A phenylalanine on a target helix stood out at this binding site, with several binder side chains gathered around its ring. The target was a DUF302 domain-containing protein from Actinomycetota (possibly just one domain of it), and the binder was an 85-residue minibinder. All structures and changes in binding described here were computed, and none was measured in the lab.

Target sequence: MRALALVAACLVAATAASSARADGDPASDYLLVQRVFVPAEGALAASQQQALQKAVASANKSGFAIRVAVIYSSYDLGSVTVLWKKPQTYARFLGAELSFVYKQRLLVVMPNGFGFNWPKHPSTSEYAALAKVPLKRGTAGLIESATAAVQALSKSG

Starting binder sequence: SEREALADIFDEYIDRFGAGDPPSRDDTLARLRALSPENYPLYADMFEGARDGLGTKKEIVKDKAQANAAYRRLKNKLRAHALSL

The predicted pose of the binder on its target:
């Protein structure tokens, strides 16, 4: 029973991720089982992605629970493109998508800014910390900004 | 099975939420407790998260067709997760 259920969960998660890419919000599927969403579109710098994943893993290991979504374009939002360039609103939406399994910190990074969501907590200090994080351009730059944001948030928490 | 009964409770809540006639929160919590007193804290936590999420989606997604699609996607993810426990 438990082994069969675990296998089914893995298969269903992979299937759900594929379906979400076709007609859903891709980050909301990936972040159910992962802590970092970086879209497969474009050429992502492997070292920058590894650094982001290490920063998120390090933060979580130290008790600073956080998941991160990096969004390069409206295409990365699947069917909710109305939220493009609205990182604060998208962080609330994505947090709602995850809330049946995950109720901790969520960071969204778009080229125009950061979004942050943490259910039942005010976010004033987090947005103040994020305001000091440089937003770099391009595929690698946005990921580097996400890493810097995670580090800034974990220091202030 | 217990997981299928859990998933059915969630499916019913979300279907009726989308139809504008959600089941009572307290009645749903009572059903979850009766289903499994041992797992009730986990099931209730999943339910409250999903319930809060539905409300947030209704607030953010103004187009009714898009909102209903978002509810269906949450329902499917929640069912898959419940069956994976």
């Amino acid at each position: 029973m438990r082994a069969l259920a675990l296998v089914a969960a893995c298969l269903v998660a992979a299937t759900a991720a594929s379906s979400a890419r076709a007609d859903g919000d891709p980050a909301s599927d990936y972040l159910l089982v992962q802590r970092v969403f970086v879209p497969a579109e474009g050429a992502l710098a492997a070292s920058q992605q590894q650094a982001l994943q290490k920063a998120v893993a390090s933060a979580n290991k130290s008790g600073f629970a956080i998941r991160v979504a990096v969004i390069y374009s409206s295409y990365d939002l699947g069917s909710v493109t109305v939220l493009w360039k609205k990182p604060q609103t998208y962080a609330r939406f994505l947090g709602a998508e995850l809330s049946f399994v995950y109720k901790q910190r969520l960071l969204v990074v778009m080229p125009n800014g950061f979004g942050f969501n943490w259910p039942k907590h005010p976010s004033t200090s987090e947005y103040a910390a994020l305001a000091k994080v440089p937003l770099k351009r391009g595929t690698a730059g946005l990921i580097e900004s996400a890493t810097a944001a995670v580090q800034a948030l974990s220091k202030s928490g | 099975s217990e997981r299928e009964a859990l998933a059915d409770i969630f499916d019913e809540y979300i279907d009726r939420f989308g139809a504008g006639d959600p089941p009572s929160r307290d009645d749903t919590l009572a059903r979850l407790r009766a289903l499994s007193p041992e797992n009730y804290p986990l099931y209730a936590d999943m339910f409250e998260g999903a319930r809060d999420g539905l409300g947030t989606k209704k607030e953010i997604v103004k187009d009714k067709a898009q909102a209903n699609a978002a509810y269906r996607r949450l329902k499917n993810k929640l069912r898959a997760h419940a069956l994976s426990l």

That ring, the target's F93, met the binder's K57 and I60 on helix 3 and V61 in the following loop. A second target ring, F100, lay against L74, K77, L78 and H81 on binder helix 4. Charged target residues, including D29, R92, E97 and K103, bordered these greasy patches. Each candidate was made by mutating the best design so far.

## Candidate 1: G49→H

Benchmarked against the starting design, the G49→H variant ranked far lower for predicted binding. The glycine, on binder helix 3, had made a backbone hydrogen bond to the target's S99. Histidine leaned on S99 and K103 instead, and the binder's D45 lost its backbone hydrogen bond to K103. Glycine's lack of a side chain probably allowed a close approach that new contacts elsewhere could not replace.

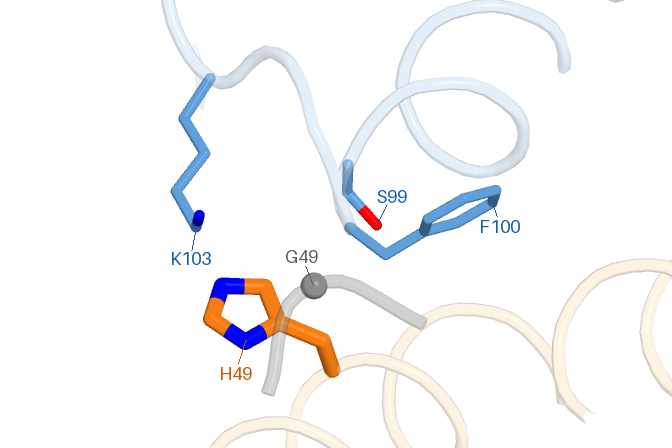
G49→H near the target's S99, F100 and K103, with the old side chain gray, the new one orange and target residues blue. Throughout, dashed lines are the polar contacts of just the one model drawn; the text goes by what most predictions agree on, which may be fewer bonds.

## Candidate 2: R73→E

For the R73→E variant, the predicted strength of binding shrank. On binder helix 4, arginine had hydrogen-bonded to the backbone of the target's D23 and rested against G24. Glutamate touched both and hydrogen-bonded to S79, but it brought a negative charge close to the target's E97. Repulsion likely explained the loss, which was not carried forward.

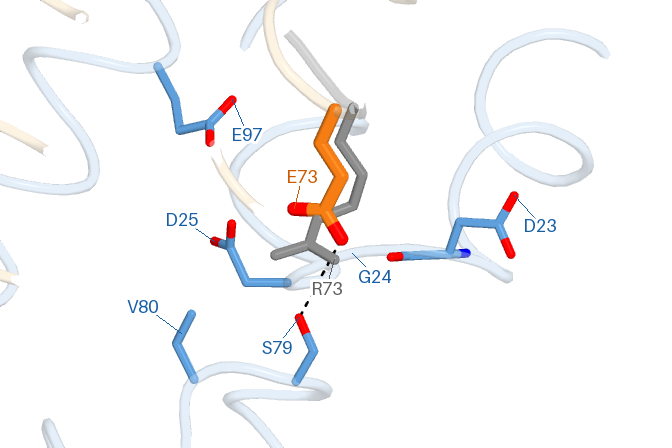
R73→E with the target's D23, G24, D25, S79, V80 and E97.

## Candidate 3: V61→F

The V61→F variant was a keeper, predicted to bind the target better. Both side chains reached from the binder's loop to the target's F93, but the larger ring plausibly covered more of that hydrophobic surface. Nearby, the binder's T56 gained contact with the target's R92, and its K57 with A96. This became the best design so far.

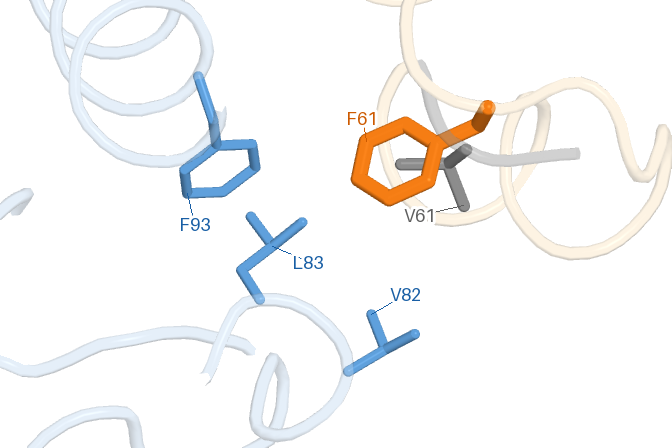
V61→F beside the target's V82, L83 and F93.

## Candidate 4: E38→A and Q66→M

Benchmarked against the best design so far, the variant with E38→A and Q66→M ranked higher for predicted binding, and both mutations were kept. Position 38, on binder helix 3, had no lasting target contact before or after. On helix 4, glutamine had also lacked one, whereas methionine settled against the target's V82. That hydrophobic contact was a plausible cause, but neither mutation was tested alone.

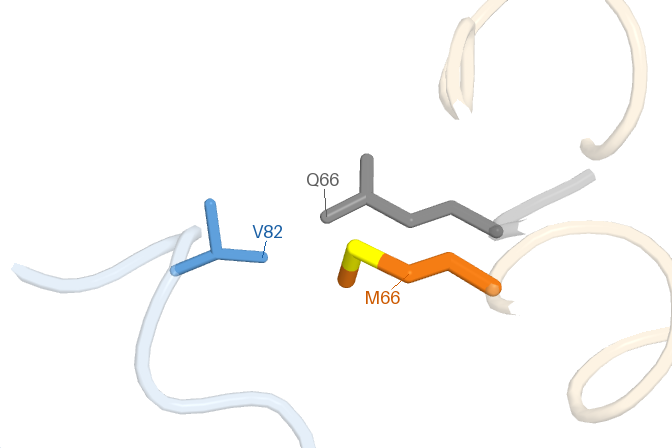
Q66→M and the target's V82.

## Candidate 5: H81→F

For the H81→F variant, the predicted strength of binding persisted. Phenylalanine on binder helix 4 lay against the target's F100 and V101, just as histidine had. Either ring apparently served, and the extra hydrophobicity bought nothing evident. H81 stayed.

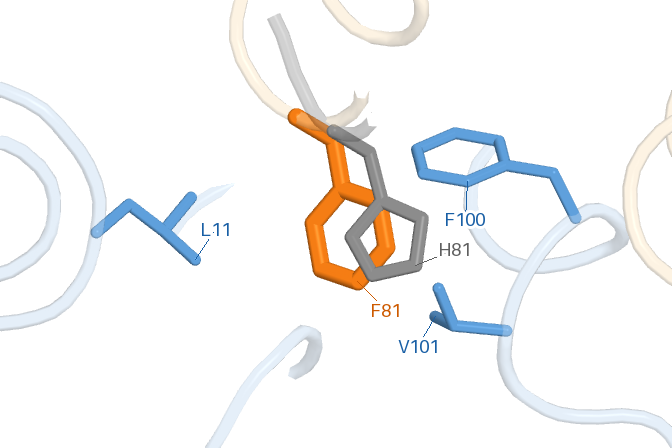
H81→F with the target's L11, F100 and V101.

## Candidate 6: R72→Q

The R72→Q variant brought no predicted gain and no loss. Neither side chain at this position on binder helix 4 held a consistent target contact in this comparison, so removing the charge probably disturbed little. R72 was retained.

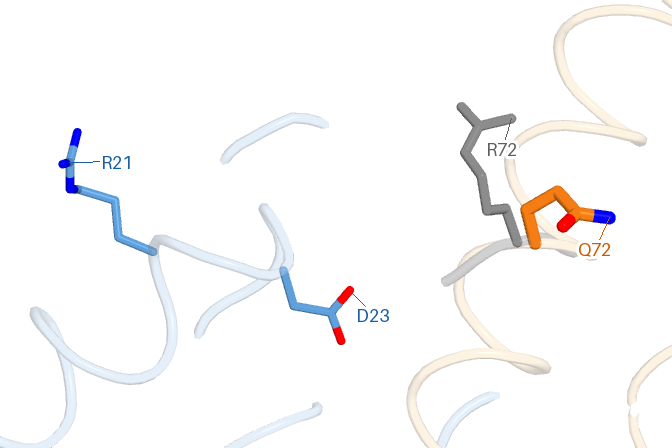
R72→Q near the target's R21 and D23.

## Candidate 7: I60→V and L78→K

Benchmarked against the best design so far, the variant with I60→V and L78→K ranked far lower for predicted binding and was discarded. The binder's I60 had nestled among the target's T89, R92 and F93, while L78 had touched F100. The variant could not be placed reliably on the target, so its contacts were unknown. Shortening one hydrophobic side chain and charging another may have weakened both patches, but the blame could not be divided.

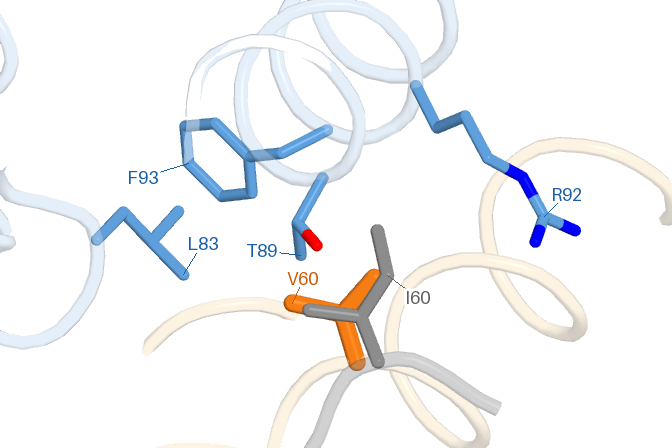
I60→V with the target's L83, T89, R92 and F93.

## Candidate 8: K77→F

For the K77→F variant, the predicted strength of binding shrank sharply. On binder helix 4, lysine had hydrogen-bonded to the target's S28, formed salt bridges with D29 and E97, and lain against F100. No trustworthy binding arrangement emerged for the variant. Phenylalanine could offer neither charge nor a side-chain hydrogen bond, which probably left these polar groups without a partner. K77 stayed.

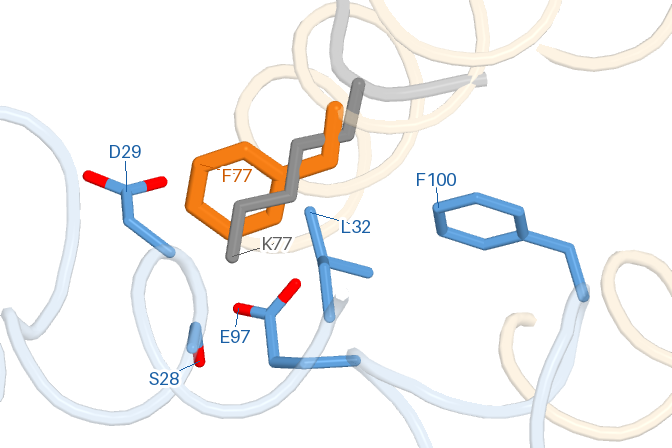
K77→F among the target's S28, D29, L32, E97 and F100.

## Candidate 9: K57→M

The K57→M variant was a keeper, with better predicted binding. On binder helix 3, lysine had stretched across the target's F93, A96 and E97, making a salt bridge with the last. Methionine gave up the bridge but touched the same residues. The binder's F61 also reached the target's L83, and its A70 met F93. Hydrophobic packing apparently mattered more here than the charge pair, and this became the best design so far.

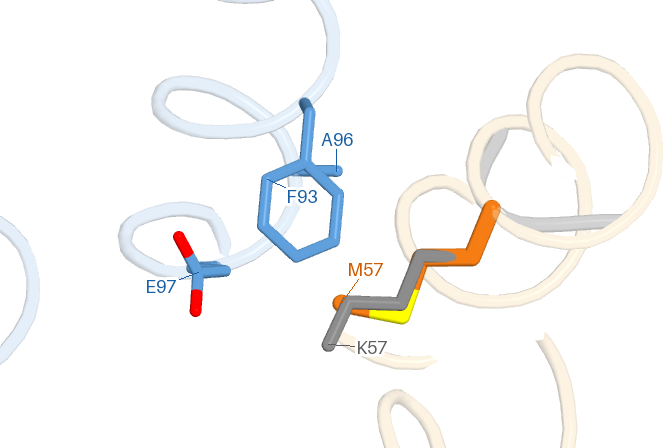
K57→M against the target's F93, A96 and E97.

## Candidate 10: G49→D and E59→G

Benchmarked against the best design so far, the variant with G49→D and E59→G ranked lower for predicted binding and was set aside. Aspartate kept the backbone hydrogen bond to the target's S99 and added a salt bridge with K103, but the binder's D45 again lost its backbone bond to K103. Glycine at 59, also on helix 3, gave up a salt bridge with the target's R92. Crowding at 49, the lost bridge or glycine's tendency to loosen a helix could each have contributed.

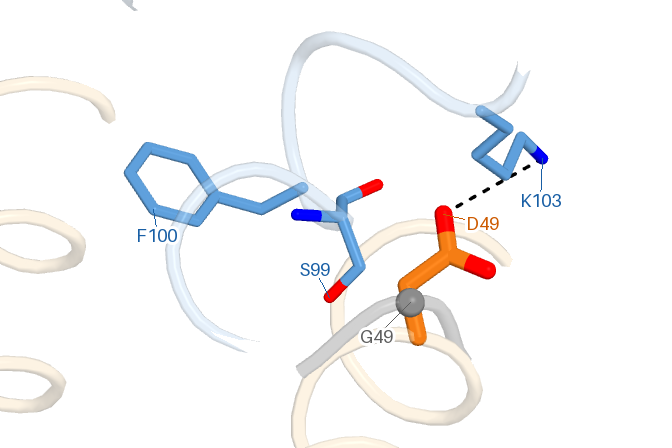
G49→D beside the target's S99, F100 and K103.

## Candidate 11: E59→S

For the E59→S variant, the predicted strength of binding held steady. Serine replaced the salt bridge to the target's R92 with a hydrogen bond. A neutral polar partner therefore seemed sufficient, though with no gain the binder kept E59.

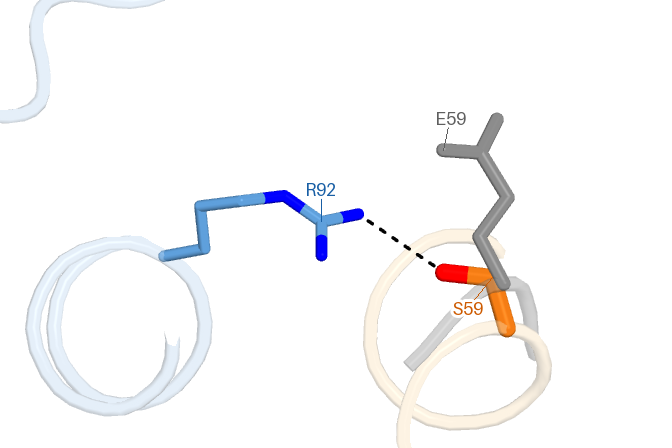
E59→S and the target's R92.

## Candidate 12: G53→W

The G53→W variant was dropped, with far worse predicted binding. The glycine on binder helix 3 had only grazed the target's A96 and S99. Tryptophan pressed against A96 and E97 and hydrogen-bonded to the A96 backbone. However, the binder lost the backbone hydrogen bonds from D45 and G49 to the target's K103 and S99, along with a salt bridge from D52 to the target's K120. The bulky ring probably wedged the helix away.

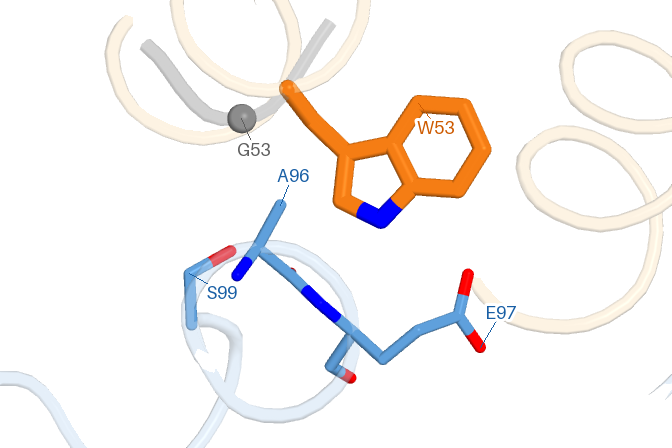
G53→W with the target's A96, E97 and S99.

## Candidate 13: I60→A

Benchmarked against the best design so far, the I60→A variant ranked lower for predicted binding. The binder's isoleucine had filled the space by the target's T89, R92 and F93, whereas alanine held no stable contact. A methyl group was presumably too short to reach, so I60 stayed.

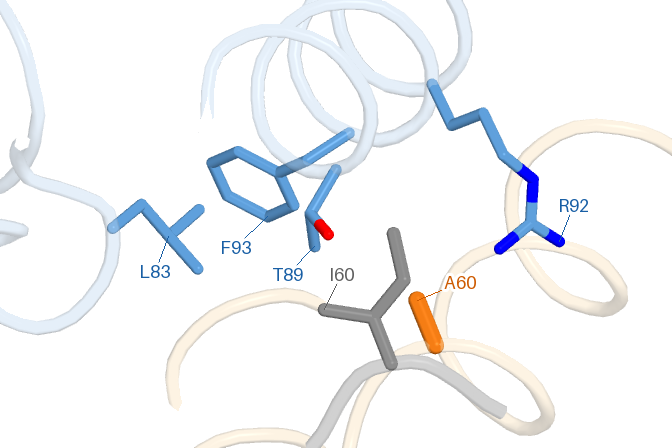
I60→A near the target's L83, T89, R92 and F93.

## Candidate 14: K77→H

For the K77→H variant, the predicted strength of binding persisted. Histidine gave up lysine's hydrogen bond to the target's S28 and its salt bridge with D29, but it hydrogen-bonded to D29 and touched L32 and F100. The binder's R73 also gained bonds to the target's D23 and D25. A compact polar ring, perhaps with that help, seemed an adequate substitute, though it was not adopted.

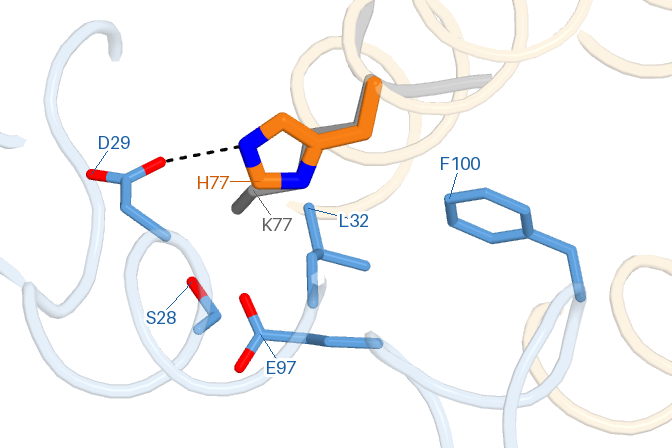
K77→H with the target's S28, D29, L32, E97 and F100.

## Candidate 15: K77→Y

The K77→Y variant was dropped, as it was predicted to bind worse. Tyrosine replaced the salt bridge to the target's D29 with a hydrogen bond and lay against S28, L32 and F100. Meanwhile, the binder's M57 and A70 lost touch with the target's F93. Taken with histidine and phenylalanine, this suggested that position 77 needed a polar group on a side chain slim enough to leave the surrounding packing intact.

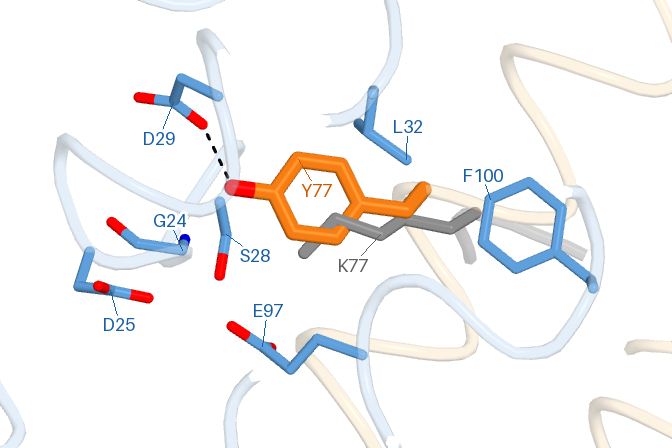
K77→Y with the target's G24, D25, S28, D29, L32, E97 and F100.

## Candidate 16: R73→Y and L74→I

Benchmarked against the best design so far, the variant with R73→Y and L74→I ranked about equally for predicted binding. Tyrosine traded arginine's salt bridge with the target's D23 for contacts with V80 and F93 and a hydrogen bond to S79. At binder position 74, the contact moved from the target's F100 to A96. The binder's M57, A70 and R72 also lost contacts. Gains and losses may have cancelled, and neither mutation was kept.

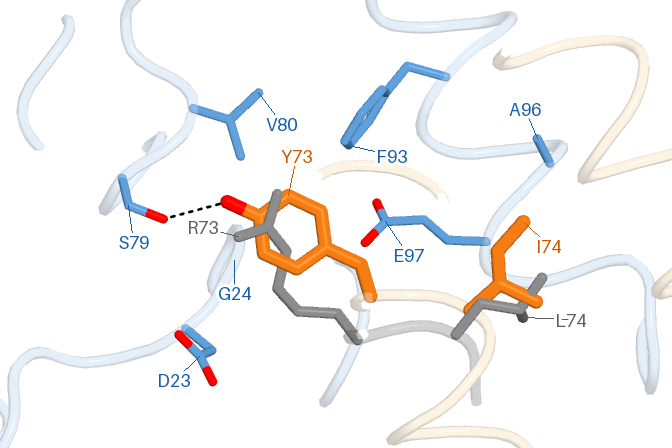
R73→Y and L74→I with the target's D23, G24, S79, V80, F93, A96 and E97.

## Candidate 17: I60→E

For the I60→E variant, the predicted strength of binding shrank. Glutamate stayed against the target's R92 and formed a salt bridge with it, but abandoned T89 and F93. As with alanine, the lost hydrophobic packing was the likely cost, and the binder kept I60.

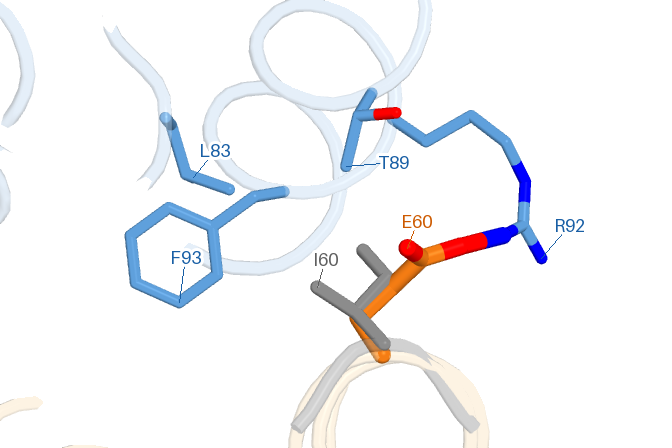
I60→E beside the target's L83, T89, R92 and F93.

## What the target wanted

The best design overall was candidate 9, carrying E38→A, K57→M, V61→F and Q66→M. Its predicted binding was far better than that of the start, and its interface was modelled with confidence.

Final binder sequence: SEREALADIFDEYIDRFGAGDPPSRDDTLARLRALSPANYPLYADMFEGARDGLGTMKEIFKDKAMANAAYRRLKNKLRAHALSL

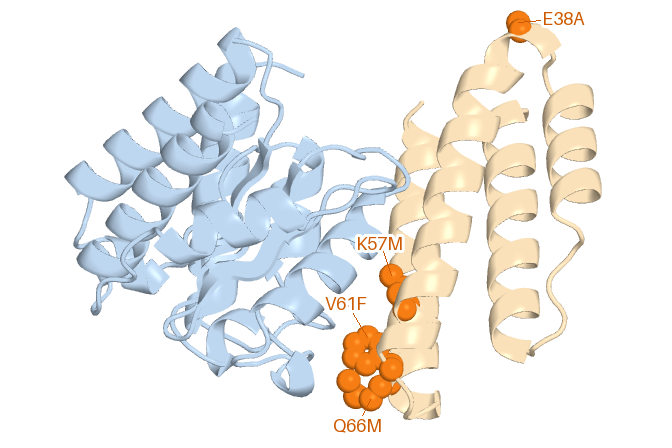
The final complex, with the target pale blue, the binder pale orange and side chains that differ from the start shown as orange spheres.

Above all, the predictions favored hydrophobic side chains around the target's F93: methionine at binder position 57, isoleucine at 60 and phenylalanine at 61. Methionine at 66 extended this patch to the target's V82, although its benefit was never isolated. The target's F100 was covered by the binder's L74, K77, L78 and H81, with either histidine or phenylalanine serving at 81.

At the polar border, the predictions favored lysine or histidine at binder position 77, facing the target's D29. Position 59 accepted glutamate or serine opposite the target's R92, and position 72 tolerated losing its charge. Along helix 3, glycines at 49 and 53 were preferred, apparently because they let the backbone approach the target's S99 and K103.

The changes to avoid, by these predictions, were bulk at those glycines, a tiny or acidic side chain at 60, an acid at 73, and phenylalanine or tyrosine at 77. A new contact at the mutated position often failed to pay for what was lost around it.